# Changes to an antibody Fv modelled against a universal stress protein

The target was a universal stress protein from Actinophytocola, or possibly one domain of it. Its site joined two helical stretches, an adjoining loop and strand residues. Every structure and binding outcome described here came from computation, with no experimental measurement behind it.

Target sequence: MPDFEIGKDGLAVIVVGIDGGERARNAAAWATGLARRERARLVLVYVEPITGPAYWSPIGMATAAEAASEFVRELREDAAAYLDASGVRWELVHYRGDPAHGIEAVAEDRRADCIVVGRGGGVPKTLVNEARRPVVVVP

Starting Fv: VH: EVHLLESGGNLVQPGGSLRLSCAASGFSLGLYDLSWVRQAPGKGLEWVSGVDADDDSADYADAVKGRFTITRDNSKNTLYLQMNSLRAEDTAIYYCAKAFGLFYGYYFSSWGQGTLVTVSS VL: DIQMTQSPSSLSASVGDRVTITCQASQDISTYLAWYQQKPGKAPELRIYDASHLKTGVPSRFSGSGSGTDFTFTISSLQPEDIATYYCQQSYGKTLTFGPGTKVDIK

This is the structural model for those sequences.
């Protein structure tokens, strides 16, 4: 006899895009609540953009990579402090490339049931226009 | 390797203006919320102003609202504080601080060494 | 604005002593509280965030506890390098506020 389980009829994997601002924090908090209620896994995605003058030289690239690594380190520490206490299974993915494409690529790779992002910039508009799965934009 | 360096502190007369700068290295300033925090000689810490990483929206302490403006130039990796209509009570060391925290509030994980602003007649 | 108070305003203790500092918020701030150490002539440094989490690299003799309105910062065995002023800071509100500070000295 099949058991009725929330995971069979609901969300199993939720991807949330992170950029460190307050709206990204709101998106992460909202996605965490959903993941807990759905007993879903939360995938935090930081996309390091690799465009612009910094990436035109080896010194600029190394400097940009160091800055991104420092952000990811702090983000992982903060996420661990919060999410471990919340009982939510989670991971952090550091992707290098275009933000909207990177979020979608991770969502595809992890077979995410939805993408959650904060309001702001062009990333939510691009995701909504081109996404192959539900996108939630959190104000 | 995270480093914040403030500059622009000076002696000014009441009613004068100054612009403080904070140059960041070892991290991308645009990824973080940033604040100015001041400390009058012999006194405690007082938050002055902050700017949001997402949209550059700004908040100010009541004591400086309308007189100070915080701005950020991500292309120069530099934070600014424009201080107008300065008063004697604005005399302080001004620190630039990088906020940290994903899920709750934020905490100042890195600080500069400060720049001294003295307002006296 | 959320008002923060600290107690005591200053203290002197011997090396090896347990030191306790308290901080109170004027309203419930959940666990949105940090503790900073400021050595004379230096910028503040983060020691504890989210009320009880030790920042990476901070000695284990430092700890924090509490939630809501009442918070405690403890140094389990005071060392000479711990001479400093300690500040709590709430991060619950849009505007941030610090406690008035507690000066810790060695007698």
């Amino acid at each position: 006899m099949p058991d009725f389980e929330i995971g069979k009829d609901g969300l199993a994997v939720i991807v949330v895009g992170i950029d460190g601002g307050e709206r990204a924090r709101n998106a992460a908090a909202w996605a965490t609540g959903l993941a807990r209620r759905e007993r879903a896994r939360l995938v935090l995605v930081y996309v390091e953009p690799i465009t612009g003058p910094a990436y035109w030289s080896p010194i600029g690239m190394a400097t940009a990579a160091e800055a991104a690594s420092e952000f990811v380190r702090e983000l992982r520490e903060d996420a661990a402090a919060y999410l471990d206490a919340s009982g939510v299974r989670w991971e952090l993915v550091h992707y290098r490339g275009d933000p909207a494409h990177g979020i979608e690529a991770v969502a595809e790779d992890r077979r995410a049931d939805c993408i959650v992002v904060g309001r702001g910039g062009g990333v939510p508009k691009t995701l909504v226009n081109e996404a192959r799965r539900p996108v939630v934009v959190v104000p | 390797e995270v480093h914040l360096l403030e500059s622009g502190g000076n002696l000014v007369q009441p009613g004068g203006s100054l612009r403080l700068s904070c140059a960041a290295s070892g991290f991308s300033l645009g990824l973080y919320d940033l604040s100015w925090v001041r400390q009058a000689p012999g006194k405690g810490l007082e938050w002055v102003s902050g700017v949001d990483a997402d949209d550059d929206s700004a908040d100010y302490a009541d004591a400086v609202k309308g007189r100070f403006t915080i701005t950020r130039d991500n292309s120069k990796n530099t934070l600014y504080l424009q201080m107008n209509s300065l008063r004697a009570e604005d005399t302080a060391i001004y620190y630039c601080a990088k906020a940290f925290g994903l899920f709750y509030g934020y905490y100042f994980s890195s600080w500069g060494q400060g720049t001294l602003v003295t307002v006296s007649s | 604005d959320i008002q923060m108070t600290q107690s005591p305003s200053s203290l002197s203790a011997s090396v090896g002593d347990r030191v306790t500092i308290t901080c109170q918020a004027s309203q419930d701030i959940s666990t949105y509280l940090a503790w900073y150490q400021q050595k004379p002539g230096k910028a503040p440094e983060l020691r504890i965030y989210d009320a009880s989490h030790l920042k990476t690299g901070v000695p284990s003799r430092f700890s924090g506890s509490g939630s809501g309105t009442d918070f405690t910062f403890t140094i389990s065995s005071l060392q000479p390098e711990d001479i400093a002023t300690y500040y709590c800071q709430q991060s619950y509100g849009k505007t941030l506020t610090f406690g008035p500070g507690t000066k810790v000295d060695i007698k």

Numbering runs sequentially along each chain. Binder residues are marked VH or VL, and unmarked residues belong to the target. The loop at Ile18–Gly21 led into a helix bearing Glu22, Arg23 and Arg25. The other helix presented acidic Glu70, Glu74, Glu77 and Asp78 among Phe71, Leu75 and Tyr82, while Leu44 and Tyr46 lay in a strand. A script chose the changes, and each variant was built on and compared with the incumbent, the best design up to that point.

## VH Y32M + VH F100V

VH Y32M + VH F100V was flagged as probably binding far more loosely than the starting design, which stayed the incumbent. VH Tyr32 in CDR-H1 had packed against Phe71 and hydrogen-bonded to Glu74, and VH Phe100 in CDR-H3 had lain across Glu74 and Asp78. The variant could not be placed reliably on the target, so its contacts were unknown. Losing both rings and a hydroxyl plausibly weakened the hold on this helix.

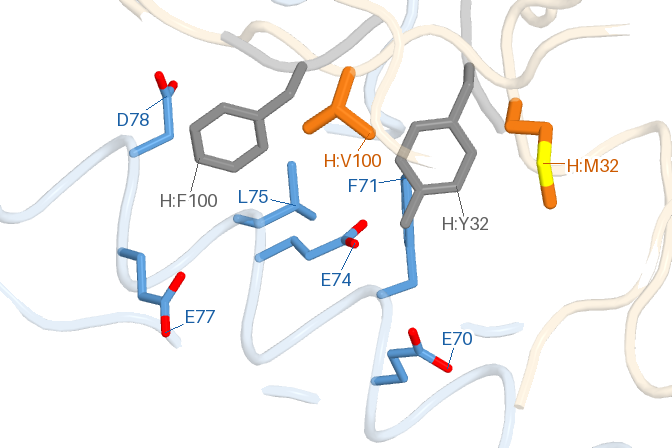
VH F100V and VH Y32M near Phe71, Glu74 and Asp78, with old side chains gray, new ones orange and target residues blue. The close-ups each come from a single predicted structure, whose polar contacts are dashed; a bond that most other predictions lack is treated as absent in the text.

## VH L102I + VH Y104R

In the modelling, VH L102I + VH Y104R appeared to boost binding, and this variant became the incumbent. In CDR-H3, VH Ile102 kept the leucine's contacts with Ile18, Leu75 and Asp78, the last now only through its backbone hydrogen bond, but left Arg25 and Ala28. VH Arg104 rested on Tyr82 as the tyrosine had. VH Phe100 gained Phe71 and Leu75, and VH Tyr107 bonded to Asp78, although VH Gly101 lost its bond to Arg25 and VL Lys55 its salt bridge to Glu77. The loop may have settled more favorably against the acidic helix.

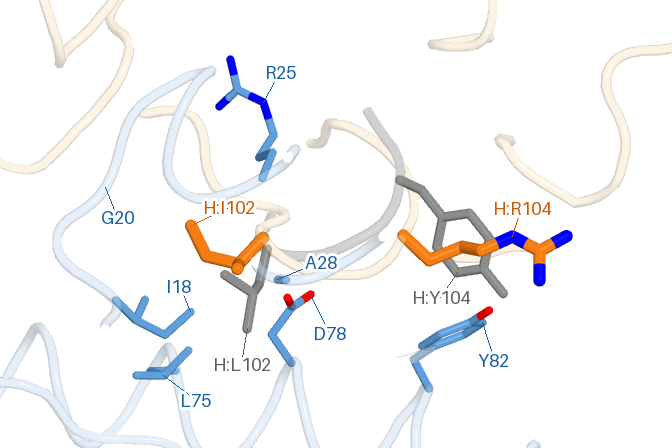
VH L102I and VH Y104R with Ile18, Leu75, Asp78 and Tyr82.

## VH A53G + VH F103L

VH A53G + VH F103L was expected to lower affinity sharply and was set aside. VH Ala53 in CDR-H2 had only grazed Gly20 and Gly21, and glycine made no lasting contact. VH Phe103 in CDR-H3 had occupied a largely nonpolar pocket formed by Ala28, Leu44, Asp78, Ala79, Tyr82 and Leu83. Leucine no longer reached Ala28 or Leu44, suggesting that it underfilled the space.

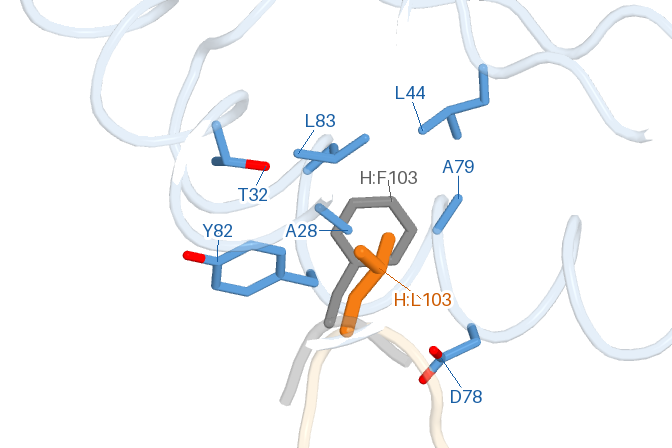
VH F103L among Ala28, Leu44, Tyr82 and Leu83.

## VH D55W + VH F103Y

With VH D55W + VH F103Y, recognition was predicted to deteriorate greatly, and the incumbent stood. Tryptophan in CDR-H2 gave up the salt bridge from VH Asp55 to Arg23, though VH Asp56 took over that pairing. VH Tyr103 hydrogen-bonded to Thr32 but lost Leu44, and VH Ile102 left Ile18. The added hydroxyl may have shifted the loop, trading nonpolar packing for a polar contact.

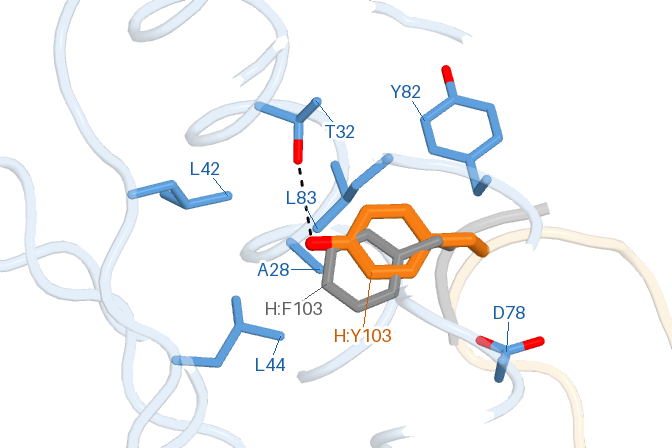
VH F103Y with Ala28, Thr32, Leu44 and Tyr82.

## VH S28A + VH F103L

The calculations marked VH S28A + VH F103L as probably a much looser binder than the incumbent. In CDR-H1, serine and alanine alike only brushed Ala67. VH Leu103 reached Leu44 this time but missed Ala28 and Leu83, while VH Phe100 lost Phe71 and Leu75. Two large losses sharing VH F103L made it the likely cause, although it was never tried alone.

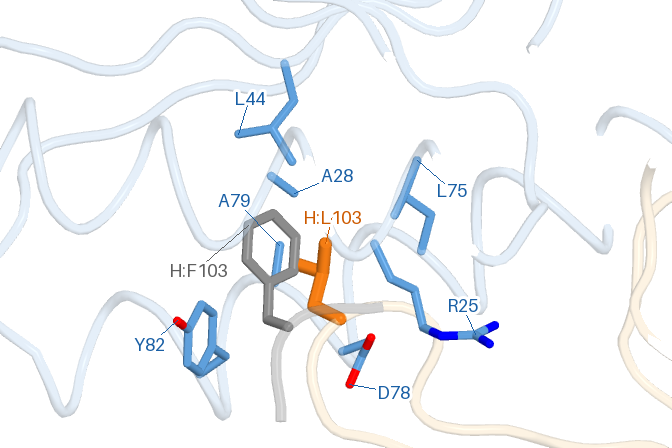
VH F103L beside Ala28, Leu44, Ala79 and Tyr82.

## VH D54N + VH Y107R

Computed binding appeared to strengthen with VH D54N + VH Y107R, and both changes were carried forward. VH Asp54 in CDR-H2 had bonded to the backbone of Glu22 and Arg23 but sat close to the like-charged Asp19. Neutral asparagine bonded to the Gly20 backbone instead and still packed on Arg23. In CDR-H3, VH Arg107 replaced a hydrogen bond to Asp78 with a salt bridge. VH Ala53 gained Gly20 and VH Ile102 gained Ala24, while VH Asp55 released Arg23. Relieved repulsion and the new charge pair could each have helped.

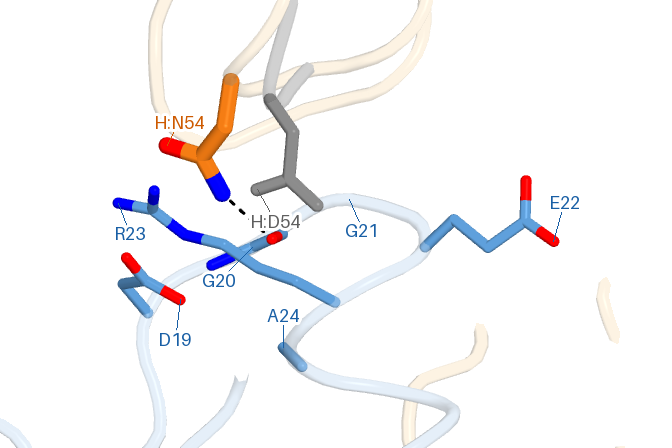
VH D54N beside Asp19, Gly20, Glu22 and Arg23.

## VH N54D + VH F103M

VH N54D + VH F103M was expected to reduce affinity severely and was not kept. The restored VH Asp54 exchanged the Gly20 bond for a backbone bond and salt bridge to Arg23, which VH Asp55 also engaged again. VH Met103 retained the pocket contacts except Leu75. These contacts did not explain so large a loss, though a flexible chain might fill the pocket less snugly than a flat ring.

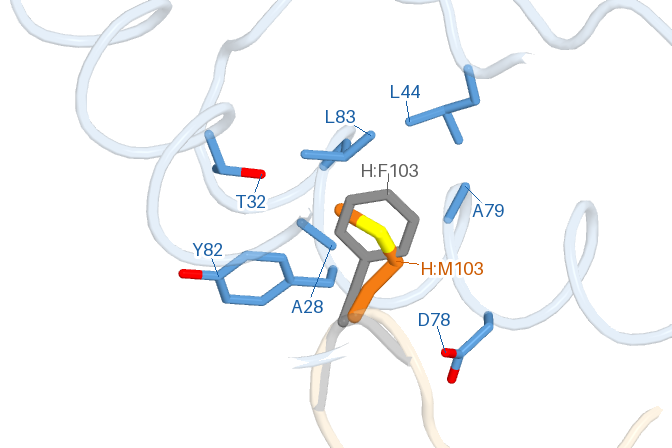
VH F103M among Ala28, Leu44, Asp78 and Tyr82.

## VH F27H + VH D52Q

Making VH F27H + VH D52Q was predicted to impair recognition, so the incumbent remained. VH His27 in CDR-H1 packed on Glu70, which phenylalanine had scarcely reached. In CDR-H2, VH Gln52 removed a like-charge approach to Glu22 and hydrogen-bonded to it, but forfeited the aspartate's salt bridge with Arg25. VH Tyr106 also left Arg25. A weaker hold on that arginine may have outweighed the relief.

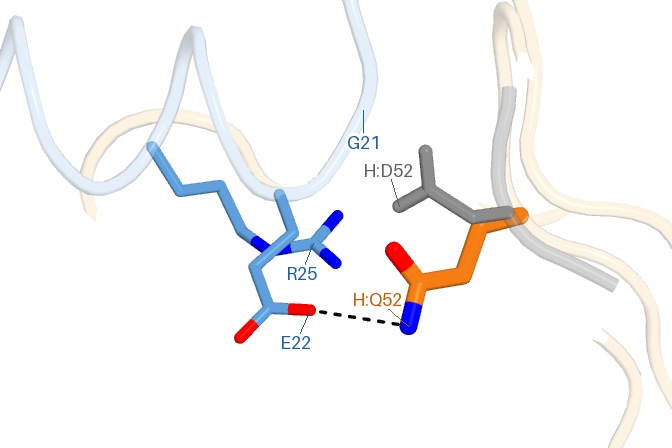
VH D52Q with Gly21, Glu22 and Arg25.

## VH L31N + VL H53D

VH L31N + VL H53D was judged probably indistinguishable in binding from the incumbent, which was retained. VH Leu31 in CDR-H1 had packed on Asp19, Tyr46 and Phe71. Asparagine kept all these partners, hydrogen-bonding to the Asp19 backbone and to Tyr46. VL Asp53 in CDR-L2 lost the histidine's contact with Ala81. VH Asp52 released Arg25, while VH Asp55 regained Arg23 and VH Asn54 bonded to Asp19, so gains and losses may have cancelled.

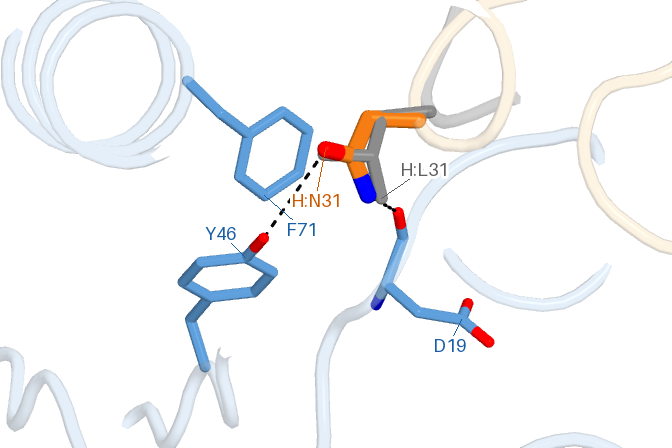
VH L31N with Asp19, Tyr46 and Phe71.

## VH K98I + VH F103P

In the model, VH K98I + VH F103P appeared to compromise binding badly and was dropped. VH Lys98 in CDR-H3 had formed salt bridges with Glu70 and Glu74, which isoleucine cannot make. Proline lacks both the aromatic ring of VH Phe103 and the amide hydrogen that presumably supplied its backbone bond to Asp78. No dependable arrangement of the complex emerged, so these explanations rested on chemistry alone.

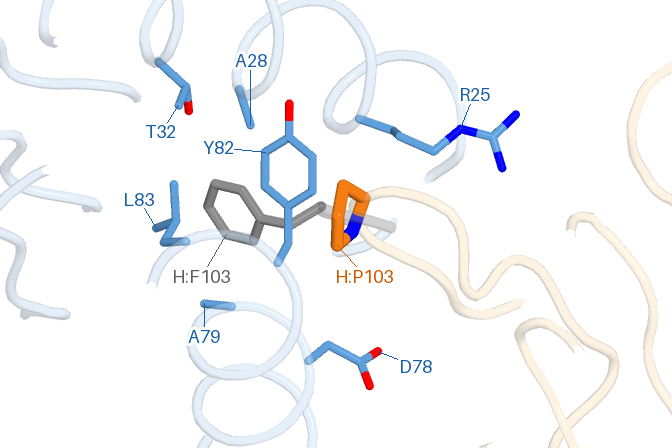
VH F103P near Ala28, Asp78, Tyr82 and Leu83.

## VH S28Y + VL T56N

VH S28Y + VL T56N was expected to leave affinity essentially intact and did not displace the incumbent. VH Tyr28 packed on Ala64 and Ala67, where serine had made only glancing contact. VL Asn56 in CDR-L2 preserved the threonine's hydrogen bond to Glu77 and added packing there. Extra contact at these edges of the site apparently counted for little.

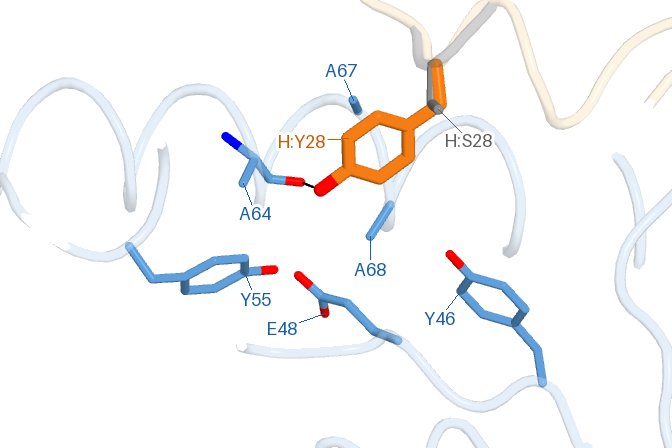
VH S28Y near Ala64 and Ala67.

## VH F103W + VH R107T

Recognition was forecast to decline steeply with VH F103W + VH R107T, and neither change was adopted. VH Trp103 kept the pocket contacts and added a hydrogen bond to Thr32, but neighboring VH Ile102 lost Ala24 and Leu75. VH Thr107 had no stable partner, ending the salt bridge with Asp78. Crowding by the larger ring, the missing charge, or both could have been responsible.

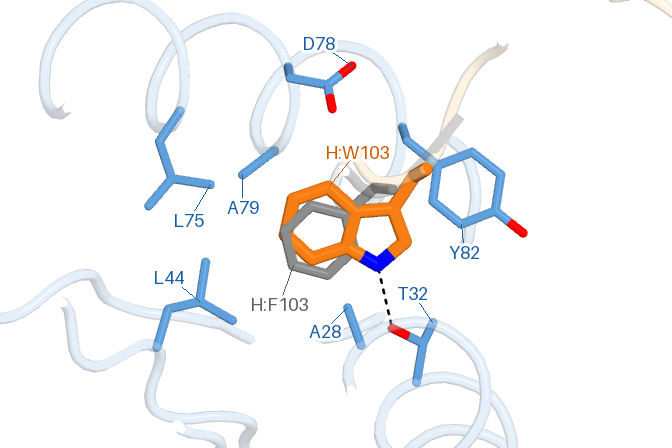
VH F103W among Ala28, Thr32, Leu75 and Tyr82.

## VH F27Y + VH L31I

VH F27Y + VH L31I was flagged as probably looser in binding than the incumbent and went no further. VH Tyr27 packed on Ala67, but VH Ile31 held only Phe71, losing Asp19 and Tyr46. Branching nearer the backbone may have denied isoleucine the reach that leucine and asparagine shared.

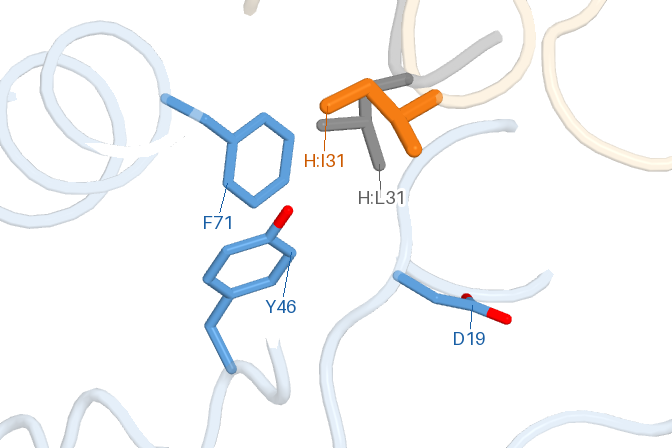
VH L31I with Asp19, Tyr46 and Phe71.

## VH G26L + VL D50F

According to the prediction, VH G26L + VL D50F appeared to weaken binding, leaving the incumbent in place. VH Leu26 in CDR-H1 packed on Ala67, which glycine had only skimmed. VL Phe50 in CDR-L2 met Ala81 and Tyr82, where aspartate had made no consistent contact. VH Phe27 gained Ala54, while framework VH Val2 lost Glu70. The mostly added contacts did not account for the decline, though replacing glycine may have strained the loop.

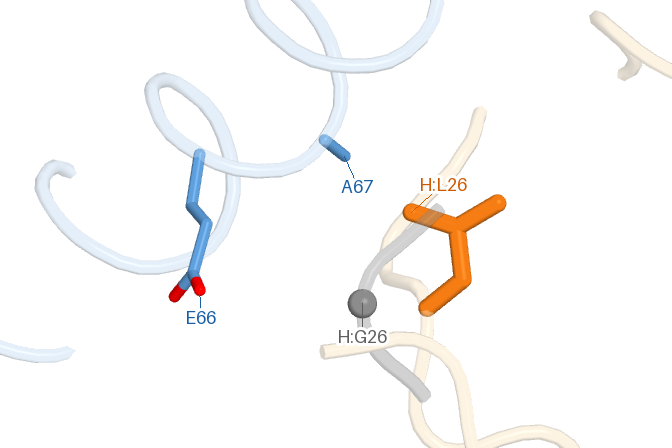
VH G26L beside Glu66 and Ala67.

## VH S28Q + VH G101L

VH S28Q + VH G101L was expected to cut affinity substantially and was discarded. VH Gln28, like serine, hardly met Ala67. VH Gly101 in CDR-H3 had lightly contacted Arg25 and Asp78, and leucine packed on Arg25. However, VH Ala53 lost Gly20, VH Asn54 lost Arg23 and VH Ile102 lost Ala24. The added bulk plausibly pushed the binder away from that segment.

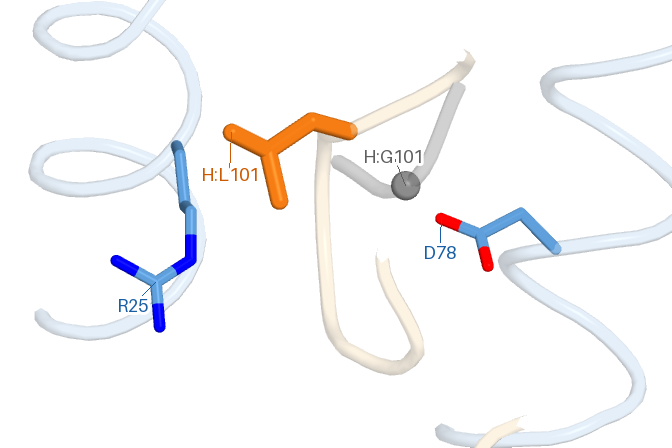
VH G101L with Arg25 and Asp78.

## VH Y106D + VL T56Q

With VH Y106D + VL T56Q in place, recognition was predicted to worsen markedly, and the incumbent was kept. VH Tyr106 in CDR-H3 had packed on Arg25, whereas aspartate found no steady partner despite its complementary charge. VL Gln56 still held Glu77 through packing and a backbone bond. VH Tyr32 lost its hydrogen bonds to Phe71 and Glu74, and VH Leu31 traded Tyr46 for Gly20. The tyrosine ring at VH 106 may therefore have helped seat the wider interface.

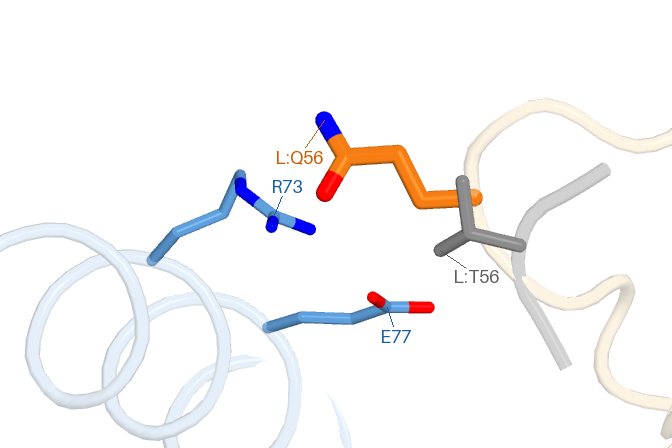
VL T56Q near Arg73 and Glu77.

## VH F27W + VH L31R

VH F27W + VH L31R was rated as probably binding much more loosely and did not replace the incumbent. VH Trp27 stayed at the fringe near Ala67. VH Arg31 kept Phe71 and hydrogen-bonded to Tyr46, but lost Asp19 despite their opposite charges. VH Tyr32 lost its bond to the Phe71 backbone, VH Asp52 released Arg25, and VH Asn54 left Arg23. Either larger side chain might have displaced CDR-H1.

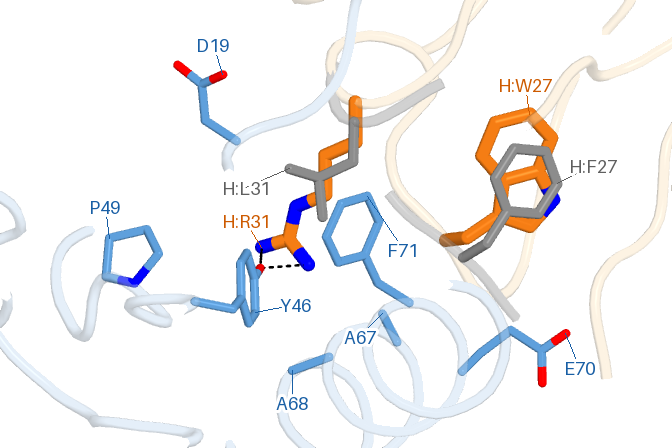
VH L31R and VH F27W near Asp19, Tyr46, Ala67 and Phe71.

## The resulting design

The best design carried VH D54N + VH L102I + VH Y104R + VH Y107R. It was predicted to bind far better than the start, and its interface was modelled with confidence.

Final Fv: VH: EVHLLESGGNLVQPGGSLRLSCAASGFSLGLYDLSWVRQAPGKGLEWVSGVDANDDSADYADAVKGRFTITRDNSKNTLYLQMNSLRAEDTAIYYCAKAFGIFRGYRFSSWGQGTLVTVSS VL: DIQMTQSPSSLSASVGDRVTITCQASQDISTYLAWYQQKPGKAPELRIYDASHLKTGVPSRFSGSGSGTDFTFTISSLQPEDIATYYCQQSYGKTLTFGPGTKVDIK

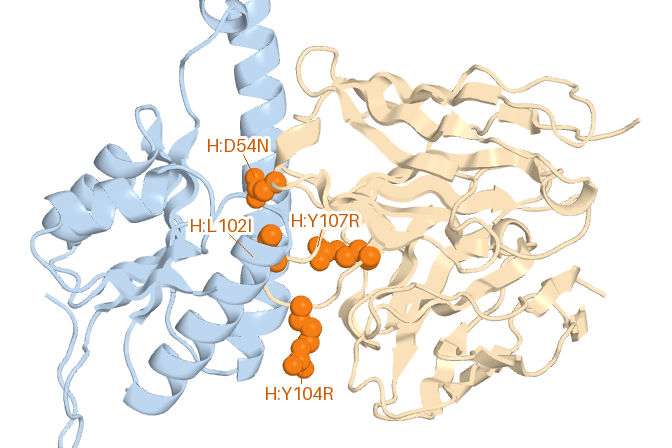
The final complex, with the target pale blue, the binder pale orange and side chains differing from the start as orange spheres.

## What the predictions favored

Because changes came in pairs, preferences at single positions remained inferences. The predictions favored a nonpolar CDR-H3 core, with VH Phe100 on Phe71 and Leu75, VH Ile102 on Ile18 and Leu75, and VH Phe103 in the pocket between Ala28, Leu44 and Tyr82. Every variant replacing VH Phe103 fared far worse, whether the substitute was smaller, larger or more polar.

Along the acidic helix, they favored positive charges and hydrogen-bond donors: VH Lys98 at Glu70 and Glu74, VH Tyr32 at Glu74, VH Arg107 at Asp78, and threonine or asparagine at VL 56 for Glu77. VH Arg104 lay on Tyr82. Across the site, the best design placed neutral VH Asn54 near Asp19 and met Arg25 with VH Asp33, VH Asp52 and the ring of VH Tyr106. At VH 31, leucine or asparagine spanned Asp19, Tyr46 and Phe71.

The predictions argued against replacing VH Gly26, VH Phe27 or VH Gly101, and against isoleucine or arginine at VH 31. Added packing at the rim, near Ala67 or Ala81, brought no computed gain.